User: A histidine just past the end of a helix marks this site on a bacterial endoribonuclease L-PSP, the target of a nanobody design.

Target: MRIGIISENYFYSEEDGMTQIQRIDTNARLAEAVIYQGVVYFAGQVPETSVEQNTYEQTKEVLTLIDKLLEKIHSHKRRILNAQIFLANMQDYTLMNQAWDEWVDVQNPPARATVEAKLADPRWKVEIVITAAV

Starting nanobody: EVQLVESGGGLVQPGGSLRLSCAASGFTFSDYDMAWFRQAPGKEREFVAESFKSGSTLYGASVVGRFTMSRDDSKNTVYLQMNSLRAEDTAVYYCAAISSSGSRSYIEYWGQGTLVTVSS

Structure prediction before any mutation:
Amino acid sequence: MRIGIISENYFYSEEDGMTQIQRIDTNARLAEAVIYQGVVYFAGQVPETSVEQNTYEQTKEVLTLIDKLLEKIHSHKRRILNAQIFLANMQDYTLMNQAWDEWVDVQNPPARATVEAKLADPRWKVEIVITAAV
Amino acid sequence: EVQLVESGGGLVQPGGSLRLSCAASGFTFSDYDMAWFRQAPGKEREFVAESFKSGSTLYGASVVGRFTMSRDDSKNTVYLQMNSLRAEDTAVYYCAAISSSGSRSYIEYWGQGTLVTVSS
């Protein structure tokens, strides 16, 4: 059978549900979570109430916010695929890791990268961007 | 006493449509996220859809694009419009109320379920 793939350049996929994009808690600028093909992409998480505390306390809060987001979309930290960590100051690497090591599922650690970056609020010492399986 | 009462289940042919309702009482409806789950014989209970009190809706991968959940806070009721039904949609459908107070979410109340059978 010759596929007329290119004539009208249409394929119909029987996986229509897997091509759907779901956007959770949106505003004009962003969505808190976007789900596509079994993966959730979360907005970057930053401290809210611990902004005057050190990087250890700020990281603990951010990881708690991540746990809440995962639970909301029926996932779990054991299903995290990638974690991108931004530190305002790389000197805080050990403090961030102290909070991280207390929280991470040692049986299912994510891929992780940590870099230094100037964050949008000078009080933020950490921002974490997560993707996970749903 | 809290009650979640599902209705609208029945027998339907493949490709057909069905609308489920869940009437809630005994709690402050607007404070809860509401969800549908389903369980086919011999299988684990599966997430179907959730209407967050924020106004967002989340669907399971097996139903997204075919099912539409809605809620009416004035009637303390949620609905599940099921279109393009398939044999694998055959299950008992359960309404659930989800508490998200504090740092954790959990299913606080379950309905008794309504059976949907998709068969020729």

With residues numbered sequentially rather than by an antibody scheme, how do the two meet?

Reply: All structures and binding outcomes here are computed, not measured. That histidine, the target's His74, meets the binder's Phe47 and Glu50. CDR2 covers the target's Ile24, Asp25, Lys72 and Ile73, while CDR3 reaches Glu71 on the helix.

User: In the first round, is there any binding penalty from aspartate in place of Gly102 with tryptophan in place of Ser103?

Reply: None is predicted, and no bonus either. The pose shifts, and the backbone at CDR3 position 102 gains a hydrogen bond to the target's Lys68. Trp103 only grazes that lysine, much as serine does. The starting sequence remains the working design.

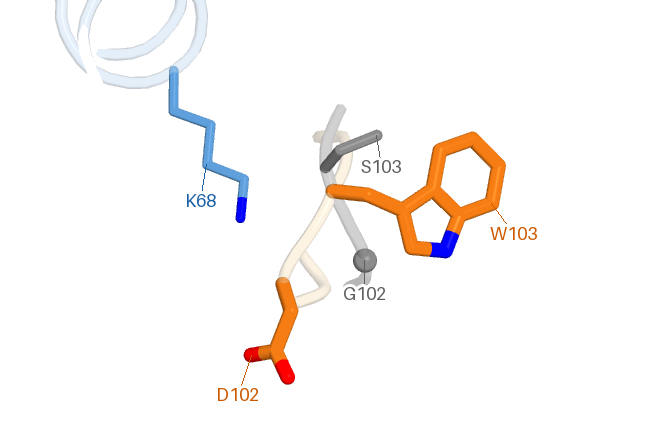
Asp102 and Trp103 near Lys68, with old side chains gray, new ones orange and target residues blue. The close-ups each come from a single predicted structure, whose polar contacts are dashed; the description keeps to bonds found in a majority of the models.

User: Will asparagine in place of Phe52 let the binder engage the target more strongly?

Reply: No, far less strongly by prediction, so phenylalanine stays. Its ring in CDR2 rests on the target's Ile24 and Lys72, whereas the variant has no reliable pose. A small polar amide probably cannot replace that hydrophobic cover.

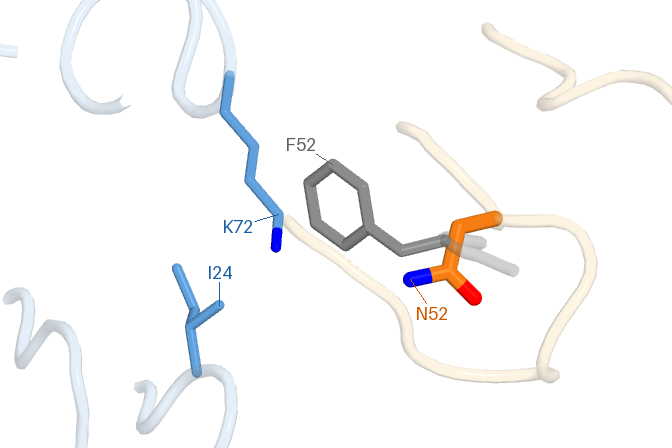
Asparagine in place of Phe52, beside the target's Ile24 and Lys72.

User: Does glutamate in place of Ser103 favour binding or disfavour it?

Reply: The prediction favours it, and Glu103 joins the working design. Like serine, it only brushes the target's Lys68 and Glu71, now with Thr64 too. Elsewhere, the binder's Tyr59 settles against the target's Gln22. Negative charge near a lysine may help, but such light contacts explain little.

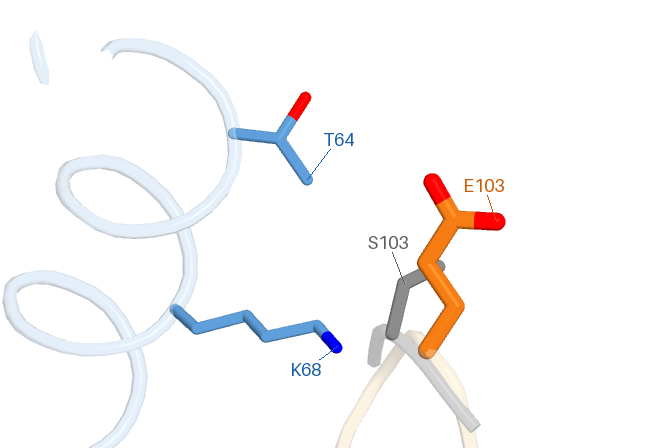
Glutamate in place of Ser103, near the target's Thr64 and Lys68.

User: Would arginine in place of Ile107 disrupt binding?

Reply: Yes, the modelled binding is severely disrupted, with no dependable pose, and the mutation is dropped. Ile107 makes no steady contact with the target, so contacts do not explain this. It may support the shape of CDR3.

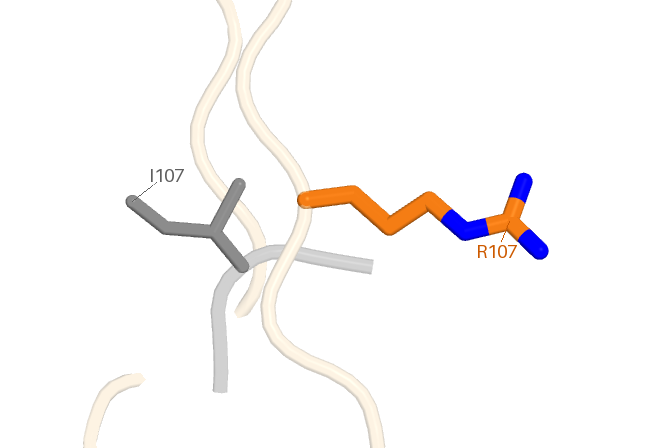
Arginine in place of Ile107, with no target residue close enough to draw.

User: Consider threonine in place of Ser56. Does it raise, lower or preserve binding?

Reply: It lowers predicted binding sharply, so serine stays. Ser56 in CDR2 lies against the target's Ile24 and hydrogen-bonds to both the backbone and side chain of Asp25. Threonine merely skims Arg23 and Ile24, while the binder's Ser54 loses its bond to Asp25 and Ser105 lets go of Glu71. The extra methyl group seems not to fit.

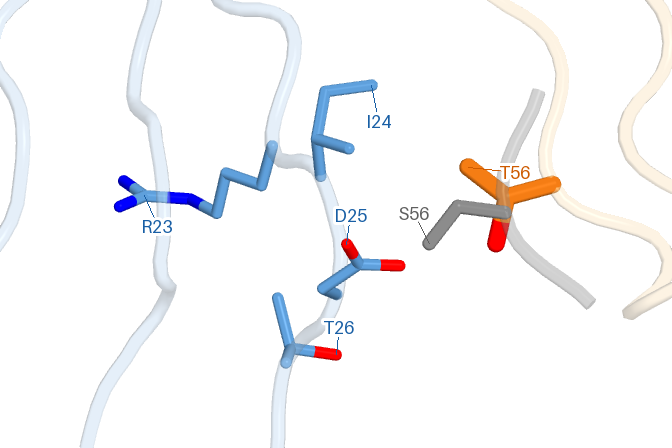
Threonine in place of Ser56, beside the target's Arg23, Ile24, Asp25 and Thr26.

User: Any penalty from tyrosine in place of Phe52 with phenylalanine in place of Leu58?

Reply: Yes, a large predicted penalty, and neither is kept. Tyr52 retains the ring's contacts and adds a hydrogen bond to the target's Lys72 backbone. Phe58, also in CDR2, adds the target's Gln22 and Ile35 to leucine's Ile24 and Ile73. These richer contacts do not explain the loss, and neither mutation can be singled out.

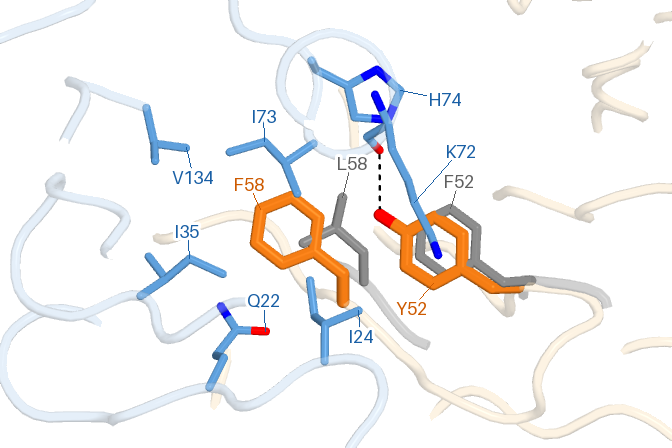
Tyr52 and Phe58 among the target's Gln22, Ile24, Ile35, Lys72, Ile73 and His74.

User: Will threonine in place of Glu50 make the binder engage more strongly?

Reply: No, it is expected to engage less strongly, so glutamate stays. Either CDR2 residue hydrogen-bonds to the target's His74. In the variant, the binder's Arg104 gains a salt bridge to the target's Glu71, while Ser105 stops packing there. A carboxylate may simply be the better partner for histidine.

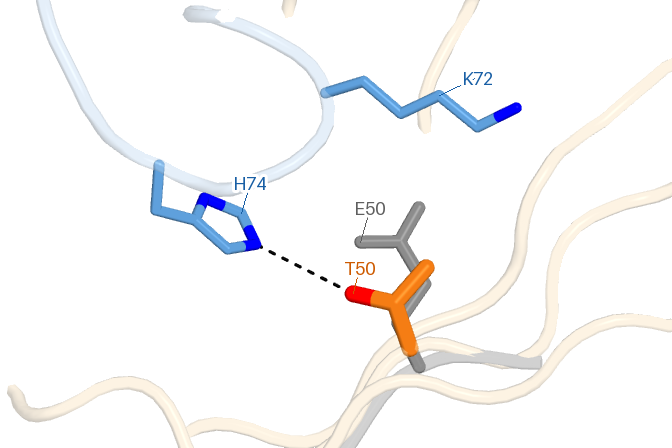
Threonine in place of Glu50, near the target's Lys72 and His74.

User: Does tryptophan in place of both Leu58 and Arg104 favour or disfavour binding?

Reply: The pair favours predicted binding, and both enter the working design. Trp58 keeps leucine's contacts and extends to the target's Ile35, His74 and Val134. In CDR3, where arginine hardly reaches Glu71, Trp104 lies along the target's Thr64, Asp67, Lys68 and Glu71. The binder's Glu103 also gains a salt bridge to Lys68. Both broad rings plausibly bury more surface, though their shares cannot be separated.

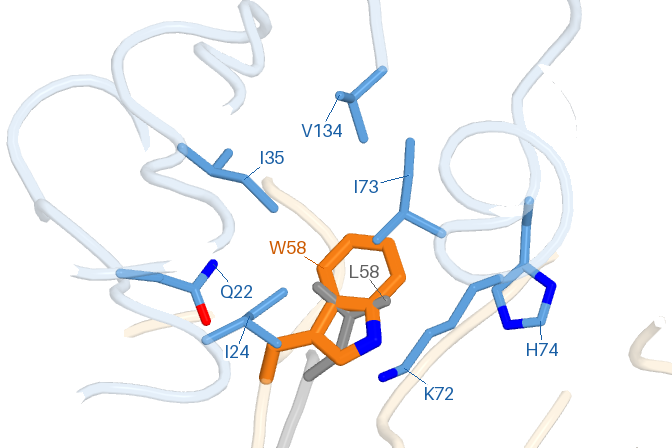
Tryptophan in place of Leu58, with the target's Ile24, Ile35, Ile73, His74 and Val134.

User: Would tyrosine in place of Trp104 with lysine in place of Ser105 disrupt binding?

Reply: Yes, badly, according to the prediction, and both are discarded. Trp104 covers the target's helix with Ser105 at its edge, but the variant has no trustworthy pose. The smaller ring, the new positive charge near the target's lysines, or both could be responsible.

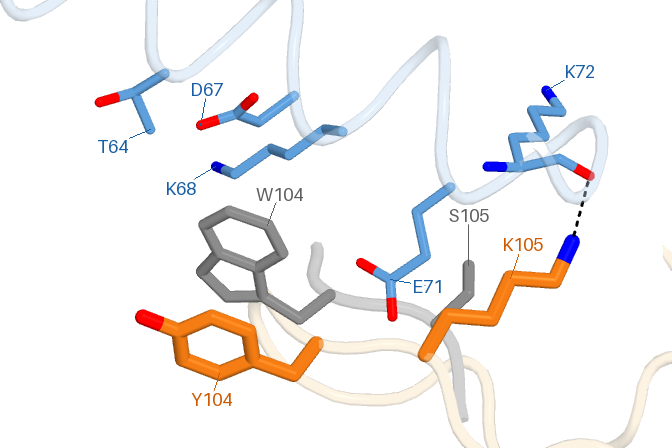
Tyr104 and Lys105 by the target's Thr64, Asp67, Lys68, Glu71 and Lys72.

User: Consider phenylalanine in place of Trp58. Is binding raised, lowered or preserved?

Reply: Greatly lowered in the model, so tryptophan stays. Phenylalanine still meets the target's Ile24, Ile35, Ile73 and His74, but trades Val134 for Gln22, and the binder's Trp104 slips off Thr64. The contacts change modestly for such a loss, though one ring may fill this hydrophobic patch less well than two.

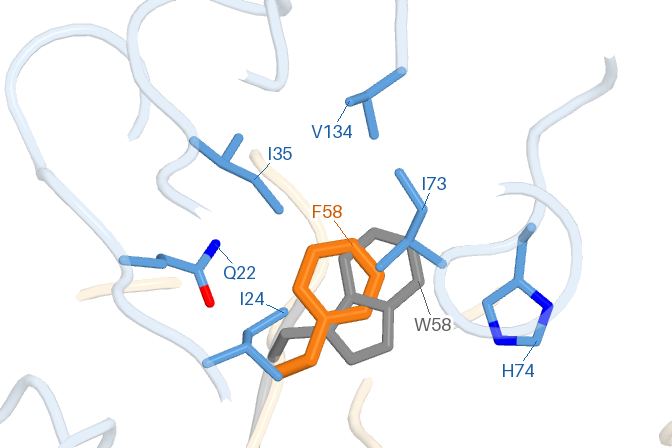
Phenylalanine in place of Trp58, with the target's Gln22, Ile24, Ile35, Ile73, His74 and Val134.

User: Any penalty from glycine in place of Glu103?

Reply: None; it brings a predicted bonus, and the working design takes Gly103. Glutamate's packing and salt bridge with the target's Lys68 disappear, as does the contact between the binder's Trp58 and the target's His74. However, the backbone of the binder's Gly102 now hydrogen-bonds to Lys68. Added flexibility may let the loop settle against the helix.

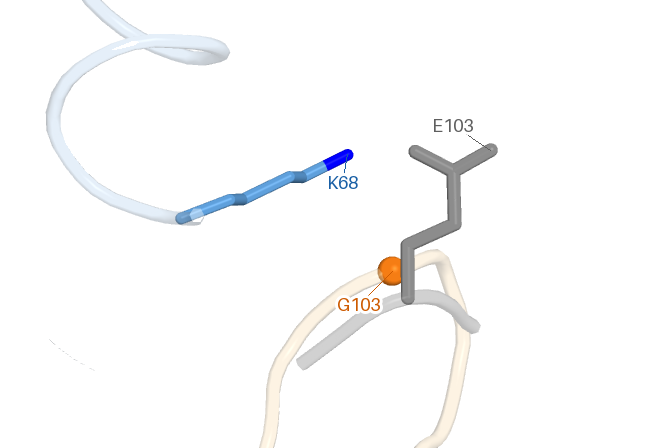
Glycine in place of Glu103, near the target's Lys68.

User: Will valine in place of Trp58 give stronger engagement?

Reply: No, the computed binding is much weaker, and the mutation is set aside. Of the target's Ile24, Ile35 and Ile73, all touched by tryptophan, valine reaches only Ile24. It is hydrophobic but apparently too short.

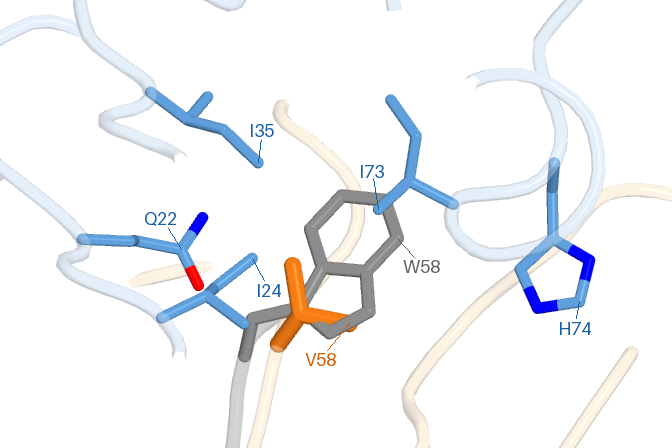
Valine in place of Trp58, facing the target's Gln22, Ile24, Ile35, Ile73 and His74.

User: Does leucine in place of Phe52 favour or disfavour binding?

Reply: The prediction strongly disfavours it, so Phe52 remains. Leucine only grazes the target's Ile24, Asp25 and Lys72. The pose shifts, breaking hydrogen bonds from the binder's Ser56 to Asp25 and from Ser105 to Glu71. As with asparagine, losing the flat ring seems costly.

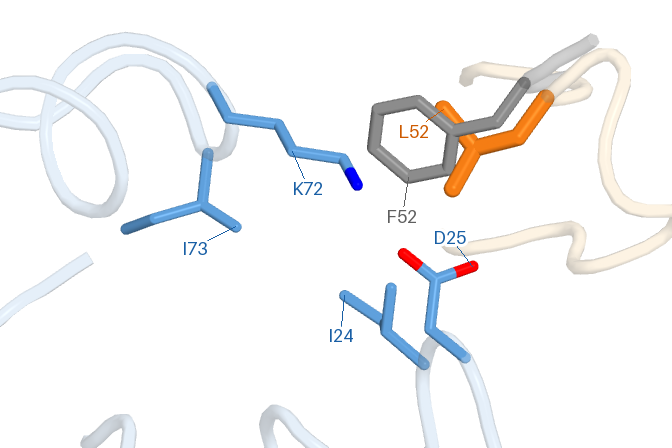
Leucine in place of Phe52, near the target's Ile24, Asp25, Lys72 and Ile73.

User: Would glycine in place of Ser105 disrupt binding?

Reply: Yes, heavy disruption is predicted, and serine is retained. The backbone hydrogen bond from this position to the target's Glu71 vanishes, and the binder's Trp104 loses contact with Thr64. Serine may hold the backbone in the shape that bond requires.

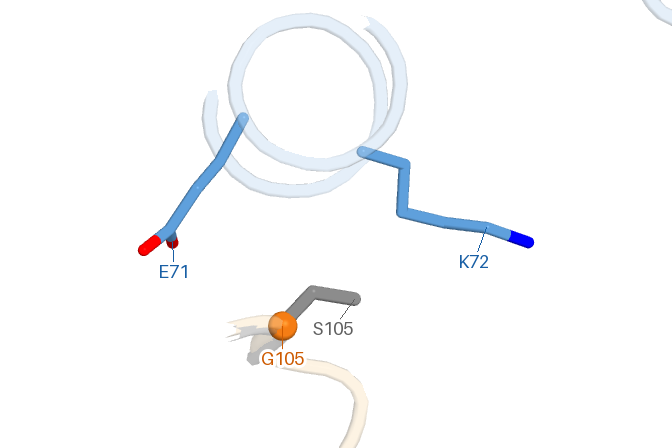
Glycine in place of Ser105, beside the target's Glu71 and Lys72.

User: Consider tyrosine in place of Trp58 with tryptophan in place of Glu108. What happens to binding?

Reply: Predicted binding falls steeply, no convincing pose emerges, and neither is adopted. Trp58 covers the target's isoleucines, whereas Glu108 in CDR3 has no steady target contact. Losing Trp58 fits the earlier rounds, but either mutation could contribute.

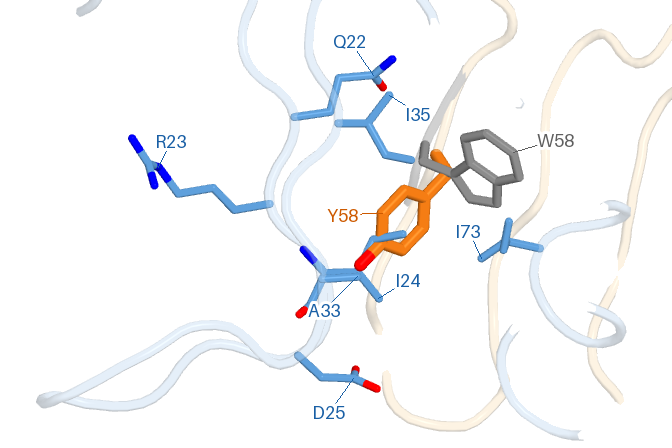
Tyrosine in place of Trp58, laid onto the earlier design's pose near the target's Ile24, Ile35 and Ile73.

User: That ends the rounds. Which design is best overall?

Reply: The one carrying Trp58, Gly103 and Trp104, which is predicted to bind far better than the start, with a confidently modelled interface.

Final nanobody: EVQLVESGGGLVQPGGSLRLSCAASGFTFSDYDMAWFRQAPGKEREFVAESFKSGSTWYGASVVGRFTMSRDDSKNTVYLQMNSLRAEDTAVYYCAAISSSGGWSYIEYWGQGTLVTVSS

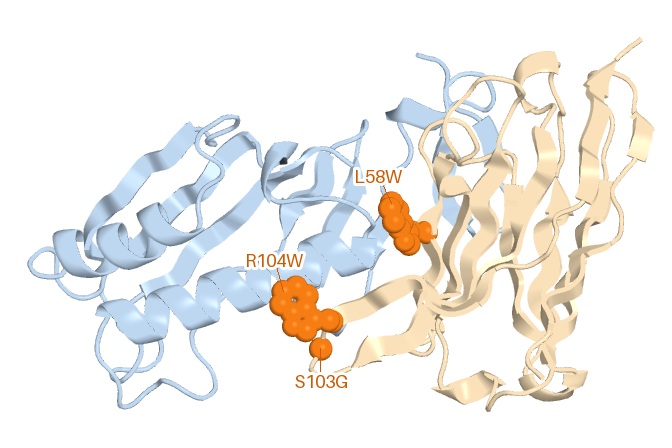
The final complex, with the target pale blue, the binder pale orange and side chains that differ from the start as orange spheres.

User: What does this target want from a binder?

Reply: The predictions favour broad aromatic cover: Trp58 on the target's Ile24, Ile35 and Ile73, and Phe52 on Ile24 and Lys72. Trp104 lies along the target's helix, though its benefit is never isolated. Around these, they favour small hydroxyls from the binder's Ser54 and Ser56 at the target's Asp25, and acidic Glu50 at His74, alongside framework Phe37 and Phe47. The binder's Tyr59 and Val64 meet the target around Gln22. In CDR3, Gly103 and Ser105 appear to support backbone hydrogen bonds to the target's Lys68 and Glu71.

They argue against smaller side chains at binder positions 52 and 58, branching at 56, threonine at 50, glycine at 105 and arginine at 107. An extra contact or salt bridge does not by itself mean better predicted binding.